User: What surface does this nanobody cover on its target, a DUF6916 domain-containing protein from Oceanospirillaceae?

Target: MEAITYDSMESLLGQQVTLSDQADNSVRLTISEVERTALDGDDWEAFAVSLEGQDDFRVPQGMYRLTHEAIGSGELFITAHGPTEYQAVISRKR

Starting nanobody: EVQLVESGGGVVQPGGSLRLSCVASRIDSDLGIMAWYRQTPGNQRDWLATILIDGETYYADSVKGRFTVSRDNAKNTVYLQMNSLRPEDTALYYCRDVDDGYWGQGTLVTVSS

Backbone model:
Amino acid sequence: MEAITYDSMESLLGQQVTLSDQADNSVRLTISEVERTALDGDDWEAFAVSLEGQDDFRVPQGMYRLTHEAIGSGELFITAHGPTEYQAVISRKR
Amino acid sequence: EVQLVESGGGVVQPGGSLRLSCVASRIDSDLGIMAWYRQTPGNQRDWLATILIDGETYYADSVKGRFTVSRDNAKNTVYLQMNSLRPEDTALYYCRDVDDGYWGQGTLVTVSS
Repeated sequence: MEAITYDSMESLLGQQVTLSDQADNSVRLTISEVERTALDGDDWEAFAVSLEGQDDFRVPQGMYRLTHEAIGSGELFITAHGPTEYQAVISRKR
Repeated sequence: EVQLVESGGGVVQPGGSLRLSCVASRIDSDLGIMAWYRQTPGNQRDWLATILIDGETYYADSVKGRFTVSRDNAKNTVYLQMNSLRPEDTALYYCRDVDDGYWGQGTLVTVSS
């Protein structure tokens, strides 16, 4: 079962999630927005998740594991849009 | 189940170029968000580049300006054009469907003088 879905991310709005790299370094990010993208429809589940960090760390863009006790874990691609602002885009064939 | 097959690896001199391909083996599969990685023995796989379905691209700093990822959705194929190759680019190169977790088998690139 896929941990990262539109519904699971929306259910976690305002909550912190753990983002970890392959070396098990981790940070806490807050889910601040979940939006469906134009690709979303009958054939694709497609959405963007906005994530807020803090000034004491930077997340380089790349692939990470997102974990929350309510949903488990999944991998996603993170882009950086400001010193504390990040986004993940998901496009998954239904 | 989607199978991914990388190809195009080989031996080149420093400063040379290679073009890698990654193709889905099943005709009924559409490629999602696709990424390229590489791995040297004893190390973790390093992310290199990602291409979104709409063609937007992202690169690790180590390859920006030298590598270009592209896609041909009609052929279910993603490419990695590698230019200005250096000995430190020697690695096994993998493609991956980011949201479905599938990996290819890898294609070896060796850059040596």

Expert: The site is mostly strands, mixing hydrophobic target residues such as Trp44, Phe77 and Ile90 with polar ones such as Glu75 and Ser91. Every structure and binding outcome here is computed, not measured. Numbering runs sequentially along each chain, without an antibody scheme. Each candidate is built on and compared with the baseline, the best design so far.

User: Is Y58T neutral as far as binding goes?

Expert: No, it is predicted to be detrimental. Neither the starting nanobody nor this CDR2 variant can be placed reliably on the target, so contacts cannot explain the difference.

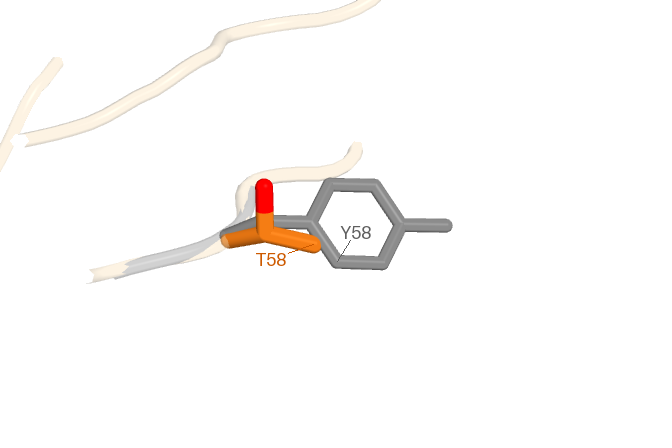
Y58T in overlay, with the old side chain gray and the new orange; target residues, blue in close-ups, are too distant to appear. These views use one predicted model apiece and draw its polar contacts as dashes; the text follows the consensus of the predictions, so the two can differ.

User: Does D30W+G32I help or hurt?

Expert: It hurts predicted binding. Both mutations add hydrophobic bulk to CDR1, but the binder's placement stays uncertain and their effects cannot be separated.

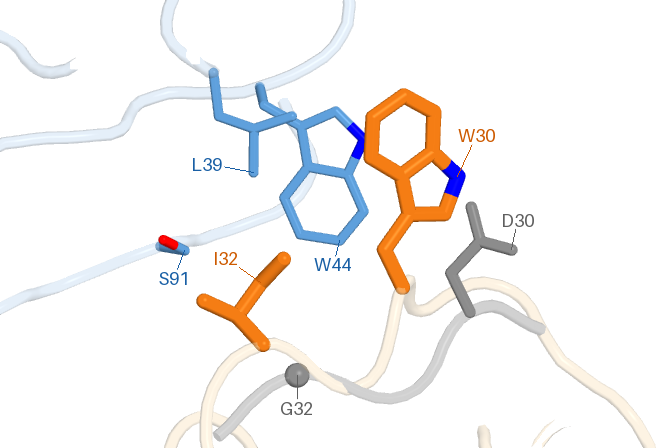
D30W+G32I in overlay, with target Leu39, Trp44 and Ser91.

User: Could D100N give the binder a tighter hold?

Expert: Yes, a tighter hold is predicted, and this becomes the baseline. The binder now adopts a credible pose, with Asn100 in CDR3 hydrogen-bonding to the backbone of target Lys93. Asparagine is about the size of aspartate, so removing the negative charge may be what helps.

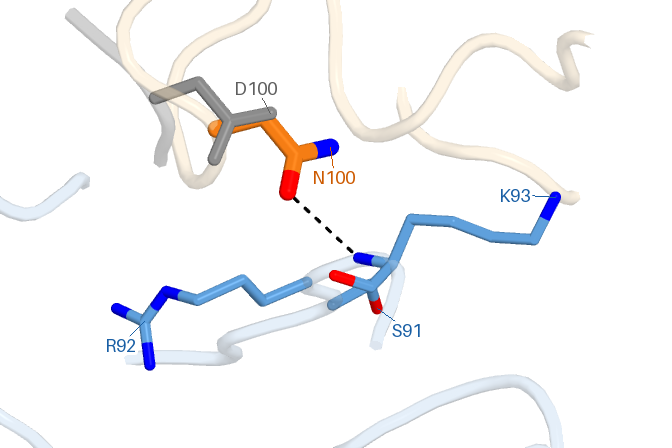
D100N with target Ser91, Arg92 and Lys93.

User: Does the Y58M candidate lose or gain affinity?

Expert: It loses a great deal of predicted affinity. In the baseline, Tyr58 rests against target Gln61, Phe77 and Thr79; with methionine, no dependable pose emerges. A flexible chain is probably a poor substitute for a broad ring on this patch.

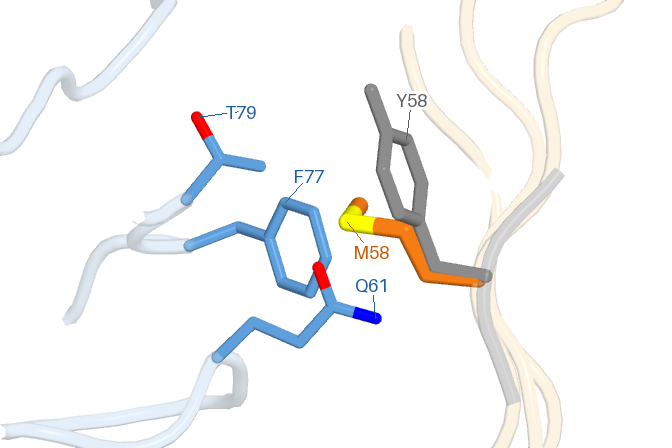
Y58M overlaid on the baseline pose, with target Gln61, Phe77 and Thr79.

User: Can D99Q be regarded as beneficial for engaging the target?

Expert: No, it is computed to be strongly detrimental, leaving the pose uncertain. Asp99 in CDR3 lies along target Ile90, Ser91 and Arg92, hydrogen-bonding to the Ser91 backbone and, through its own backbone, to Arg92. Glutamine may put its polar group where this strand cannot use it.

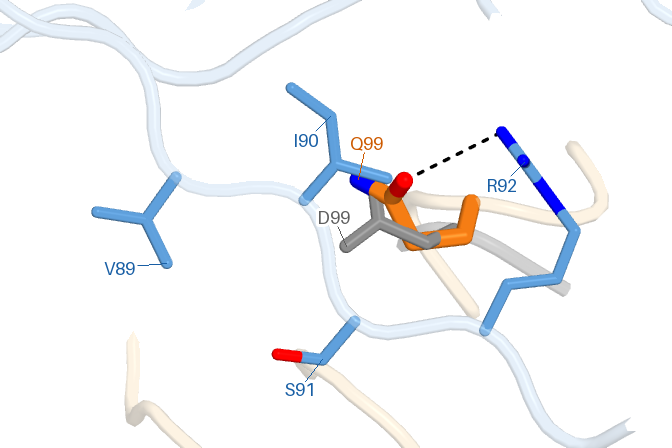
D99Q with target Val89, Ile90, Ser91 and Arg92.

User: Is I33H+T50Y a neutral change?

Expert: No, it is predicted to be highly beneficial, and both mutations join the baseline. In CDR1, Ile33 touches target Val89, Ile90 and Ser91, whereas His33 concentrates on Ser91 and adds a hydrogen bond. In CDR2, Tyr50 keeps threonine's contact with target Phe77 and also reaches Met63. Binder Gln44 gains a hydrogen bond to target Gln22 too. A polar partner for serine and a ring against hydrophobic residues both make sense, but neither mutation can be credited alone.

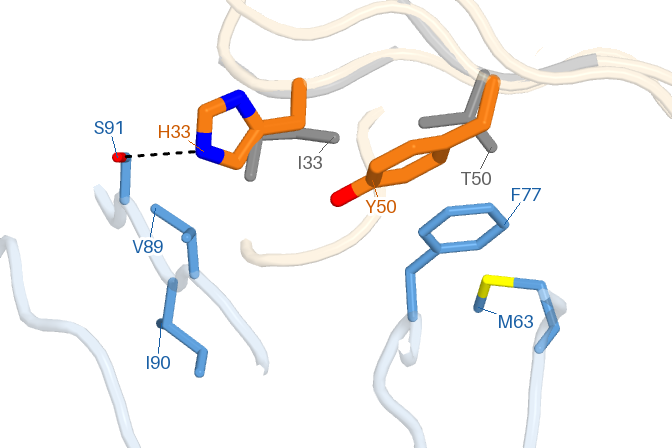
I33H+T50Y with target Met63, Phe77, Val89, Ile90 and Ser91.

User: Does N100Q help or hurt?

Expert: Neither, according to the prediction, so Asn100 stays. Glutamine still touches target Arg92 but loses the bond to the Lys93 backbone, suggesting that bond is dispensable. Nearby, binder His33 gains contact with target Ile90, while binder Asp99 stops packing against Arg92.

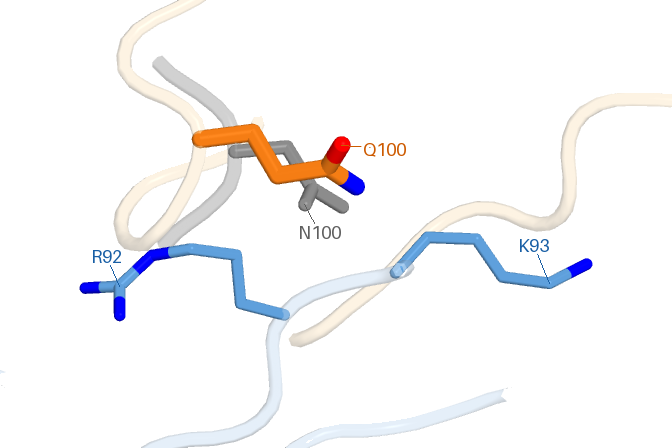
N100Q with target Arg92 and Lys93.

User: Could Y50W tighten the hold?

Expert: No, a much looser hold is expected. Tyr50 fits against target Met63 and Phe77, while the tryptophan variant has no convincing placement. Its double ring may be too bulky for that space.

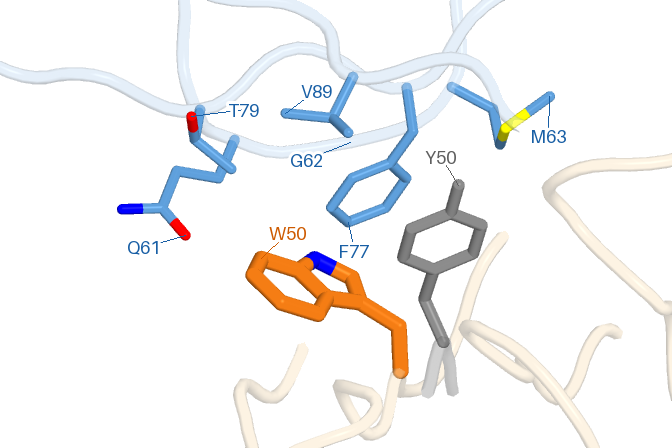
Y50W with target residues including Met63, Phe77 and Thr79.

User: Does R96S+D99R lose or gain affinity against the baseline?

Expert: Predicted affinity falls sharply, and the pose becomes unreliable. The pair removes binder Arg96's salt bridge to target Glu75 and replaces Asp99 with a positive residue near target Arg92. Either could be responsible.

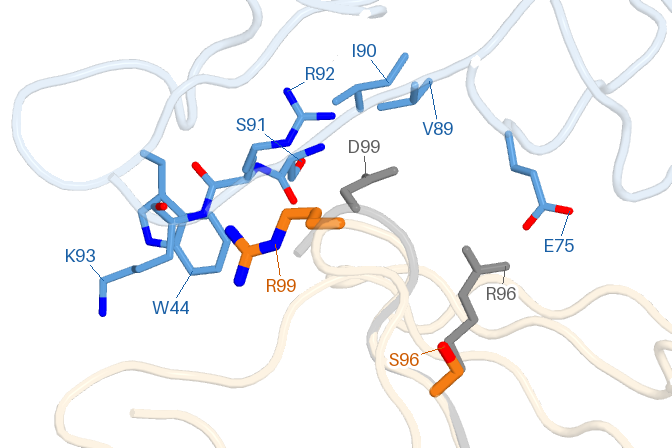
R96S+D99R overlaid on the baseline pose, with target residues including Glu75, Ser91 and Arg92.

User: Can I53T+Y58D be considered beneficial?

Expert: No, it is modelled as very detrimental, with no trustworthy pose. In the baseline, Ile53 leans on target Trp44, and Tyr58 on target Gln61, Phe77 and Thr79. Smaller, more polar replacements plausibly weaken both CDR2 patches, though their shares are unknown.

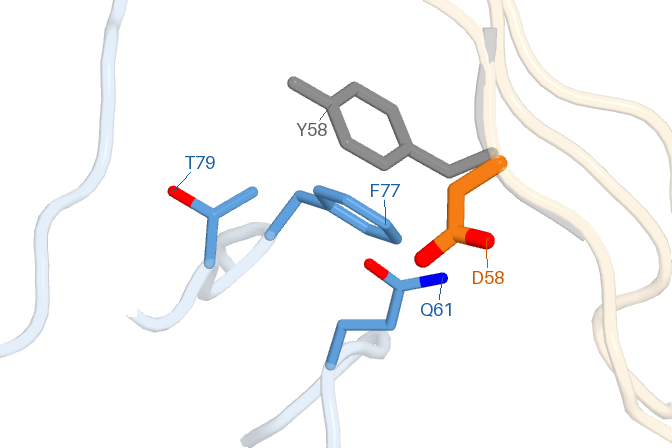
Y58D overlaid on the baseline pose, with target Gln61, Phe77 and Thr79.

User: Is G32T neutral for binding?

Expert: No, it is predicted to be severely detrimental. Gly32 only grazes target Trp44, while threonine packs against it, so the contacts do not explain the loss. CDR1 may need glycine's backbone freedom.

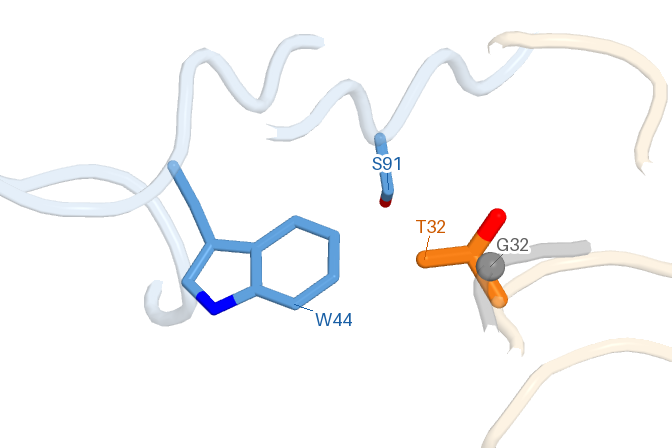
G32T with target Trp44 and Ser91.

User: Does H33V help or hurt?

Expert: It hurts badly in the prediction, leaving the binder without a clear placement. Valine's side chain cannot reproduce histidine's hydrogen bond to target Ser91, which may account for the drop.

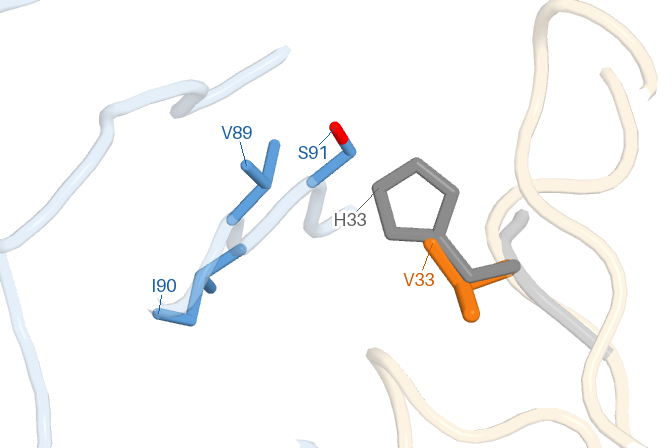
H33V overlaid on the baseline pose, with target Val89, Ile90 and Ser91.

User: Could H33L give a tighter hold?

Expert: No, the computed hold is far looser and the pose again uncertain. Leucine reaches further than valine but is equally unable to hydrogen-bond to target Ser91. Hydrophobic bulk apparently cannot replace histidine's polar ring.

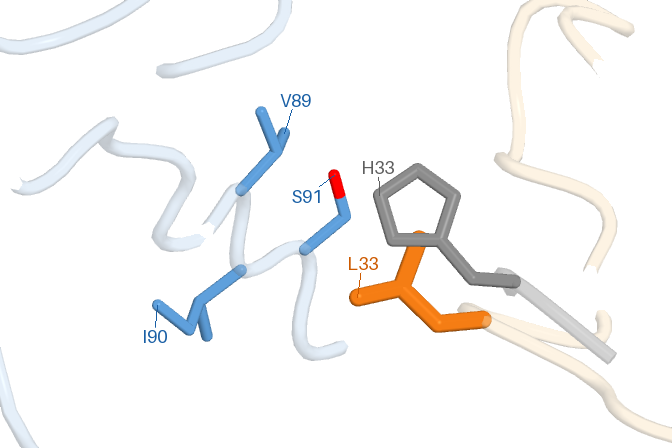
H33L with target Val89, Ile90 and Ser91.

User: Does D99Y lose or gain affinity?

Expert: It gains predicted affinity and becomes the baseline. Tyr99 keeps the contact with target Ile90 and its own backbone's bond to Arg92. It gives up packing against Ser91 and Arg92, reaches target Leu76, and hydrogen-bonds to the backbone of Phe77 instead of Ser91. The ring seems to cover hydrophobic surface while delivering its hydroxyl to a backbone partner. Meanwhile, binder Asn100 shifts its packing from target Arg92 to Lys93, and binder Tyr50 loses target Met63.

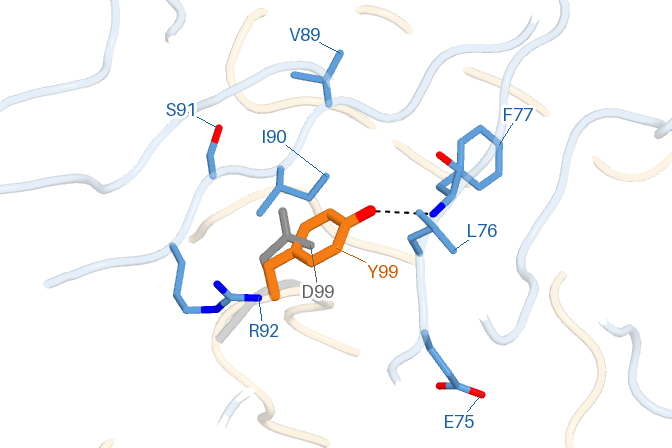
D99Y with target residues including Leu76, Phe77, Ile90 and Arg92.

User: Can Y50K+Y58F be regarded as beneficial?

Expert: No, it is expected to be highly detrimental, and no reliable pose remains. Both binder tyrosines touch target Phe77. Lysine brings charge to that hydrophobic surface, while phenylalanine removes a hydroxyl from the ring beside target Gln61 and Thr79. Which matters more is unresolved.

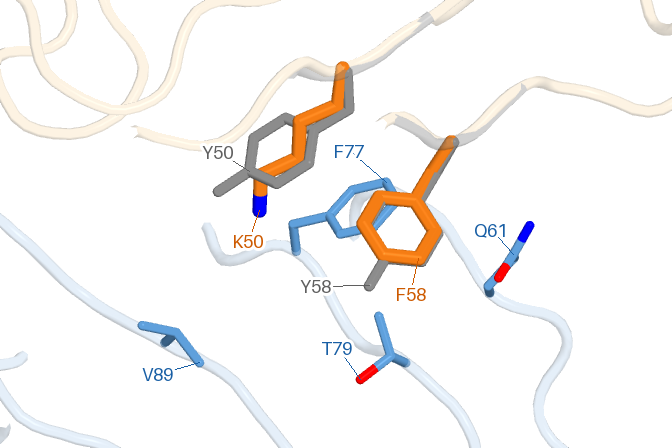
Y50K+Y58F overlaid on the baseline pose, with target Gln61, Phe77, Thr79 and Val89.

User: Is R96P a neutral mutation?

Expert: No, it is detrimental in the prediction. The salt bridge to target Glu75 disappears, and proline makes no consistent contact. Binder Asp30 and Tyr50 pick up target Trp44 and Met63 respectively, while binder Asn100 loses its packing against Lys93. The missing charge pair is a likely cause, though proline may also distort CDR3.

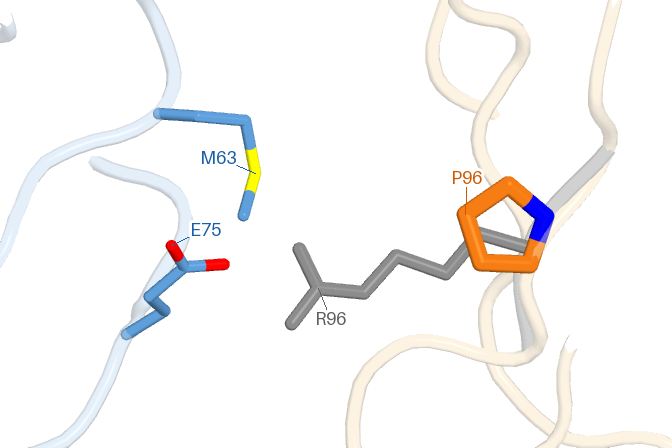
R96P with target Met63 and Glu75.

User: Does Y99W help or hurt?

Expert: It greatly hurts predicted binding, despite wider contact. Tryptophan retains target Leu76 and Ile90 and adds packing against Ile4, Ser91 and Arg92, but hydrogen-bonds to the backbone of Val89 instead of Phe77. Binder Asp30 gains target Trp44, binder Tyr50 and Val98 gain Met63, and binder Asn100 stops packing against Lys93. The larger ring may force a less favorable fit.

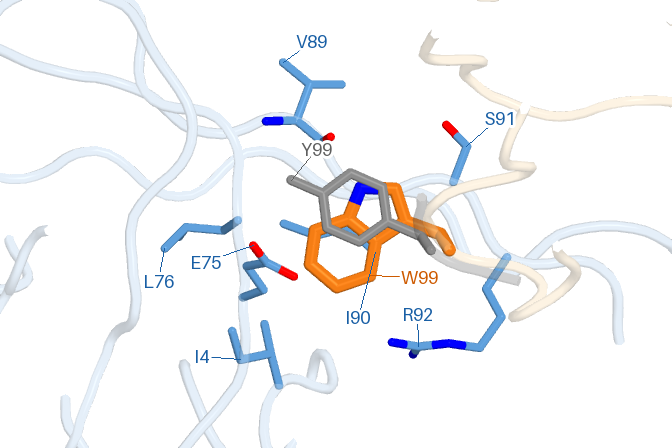
Y99W with target residues including Ile4, Leu76, Val89 and Ile90.

User: Could Y99T strengthen the hold?

Expert: No, a much weaker hold is predicted, with no settled pose. Threonine has a hydroxyl but is probably too short to match tyrosine's reach to target Leu76 and the Phe77 backbone.

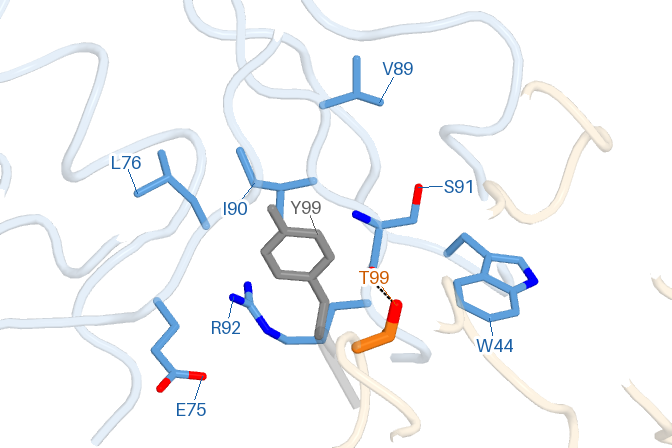
Y99T with target residues including Leu76, Ile90 and Arg92.

User: Which design comes out best overall?

Expert: The one carrying I33H+T50Y+D99Y+D100N. Its interface is confidently modelled, and it is predicted to bind far better than the start.

Final nanobody: EVQLVESGGGVVQPGGSLRLSCVASRIDSDLGHMAWYRQTPGNQRDWLAYILIDGETYYADSVKGRFTVSRDNAKNTVYLQMNSLRPEDTALYYCRDVYNGYWGQGTLVTVSS

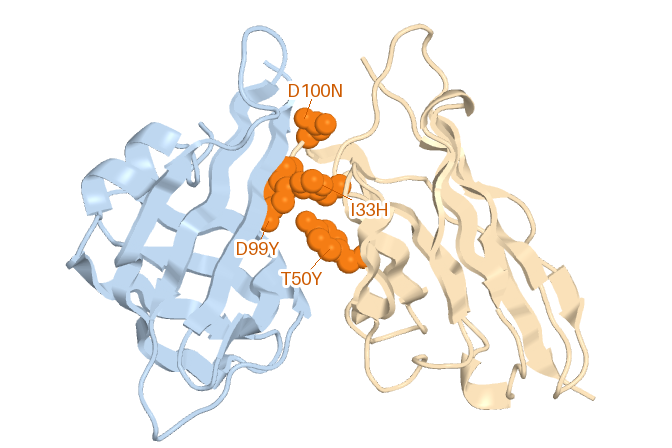
The final complex, with the target pale blue, the binder pale orange and side chains that differ from the start as orange spheres.

User: What does this target want from a binder?

Expert: The predictions favor aromatic cover around target Phe77, supplied by binder Tyr50, Tyr58 and framework Trp47, plus hydrophobic Ile53 against target Trp44. At binder position 99, they favor tyrosine, spanning target Leu76 and Ile90 and bonding to the Phe77 backbone.

Around that core, they favor matched polar partners: binder His33 for target Ser91, positive Arg96 for target Glu75, and a neutral amide at position 100 near target Arg92 and Lys93. Framework Gln44 and Arg45 also hydrogen-bond to target Gln22, though neither they nor Trp47 are varied here.

They argue against aliphatic replacements for binder His33, threonine for Gly32, losing the ring at 58, tryptophan at 50 or 99, and glutamine or threonine at 99. Side chains of fitting size with well-placed polar groups fare better in these predictions than those that simply touch more of the target.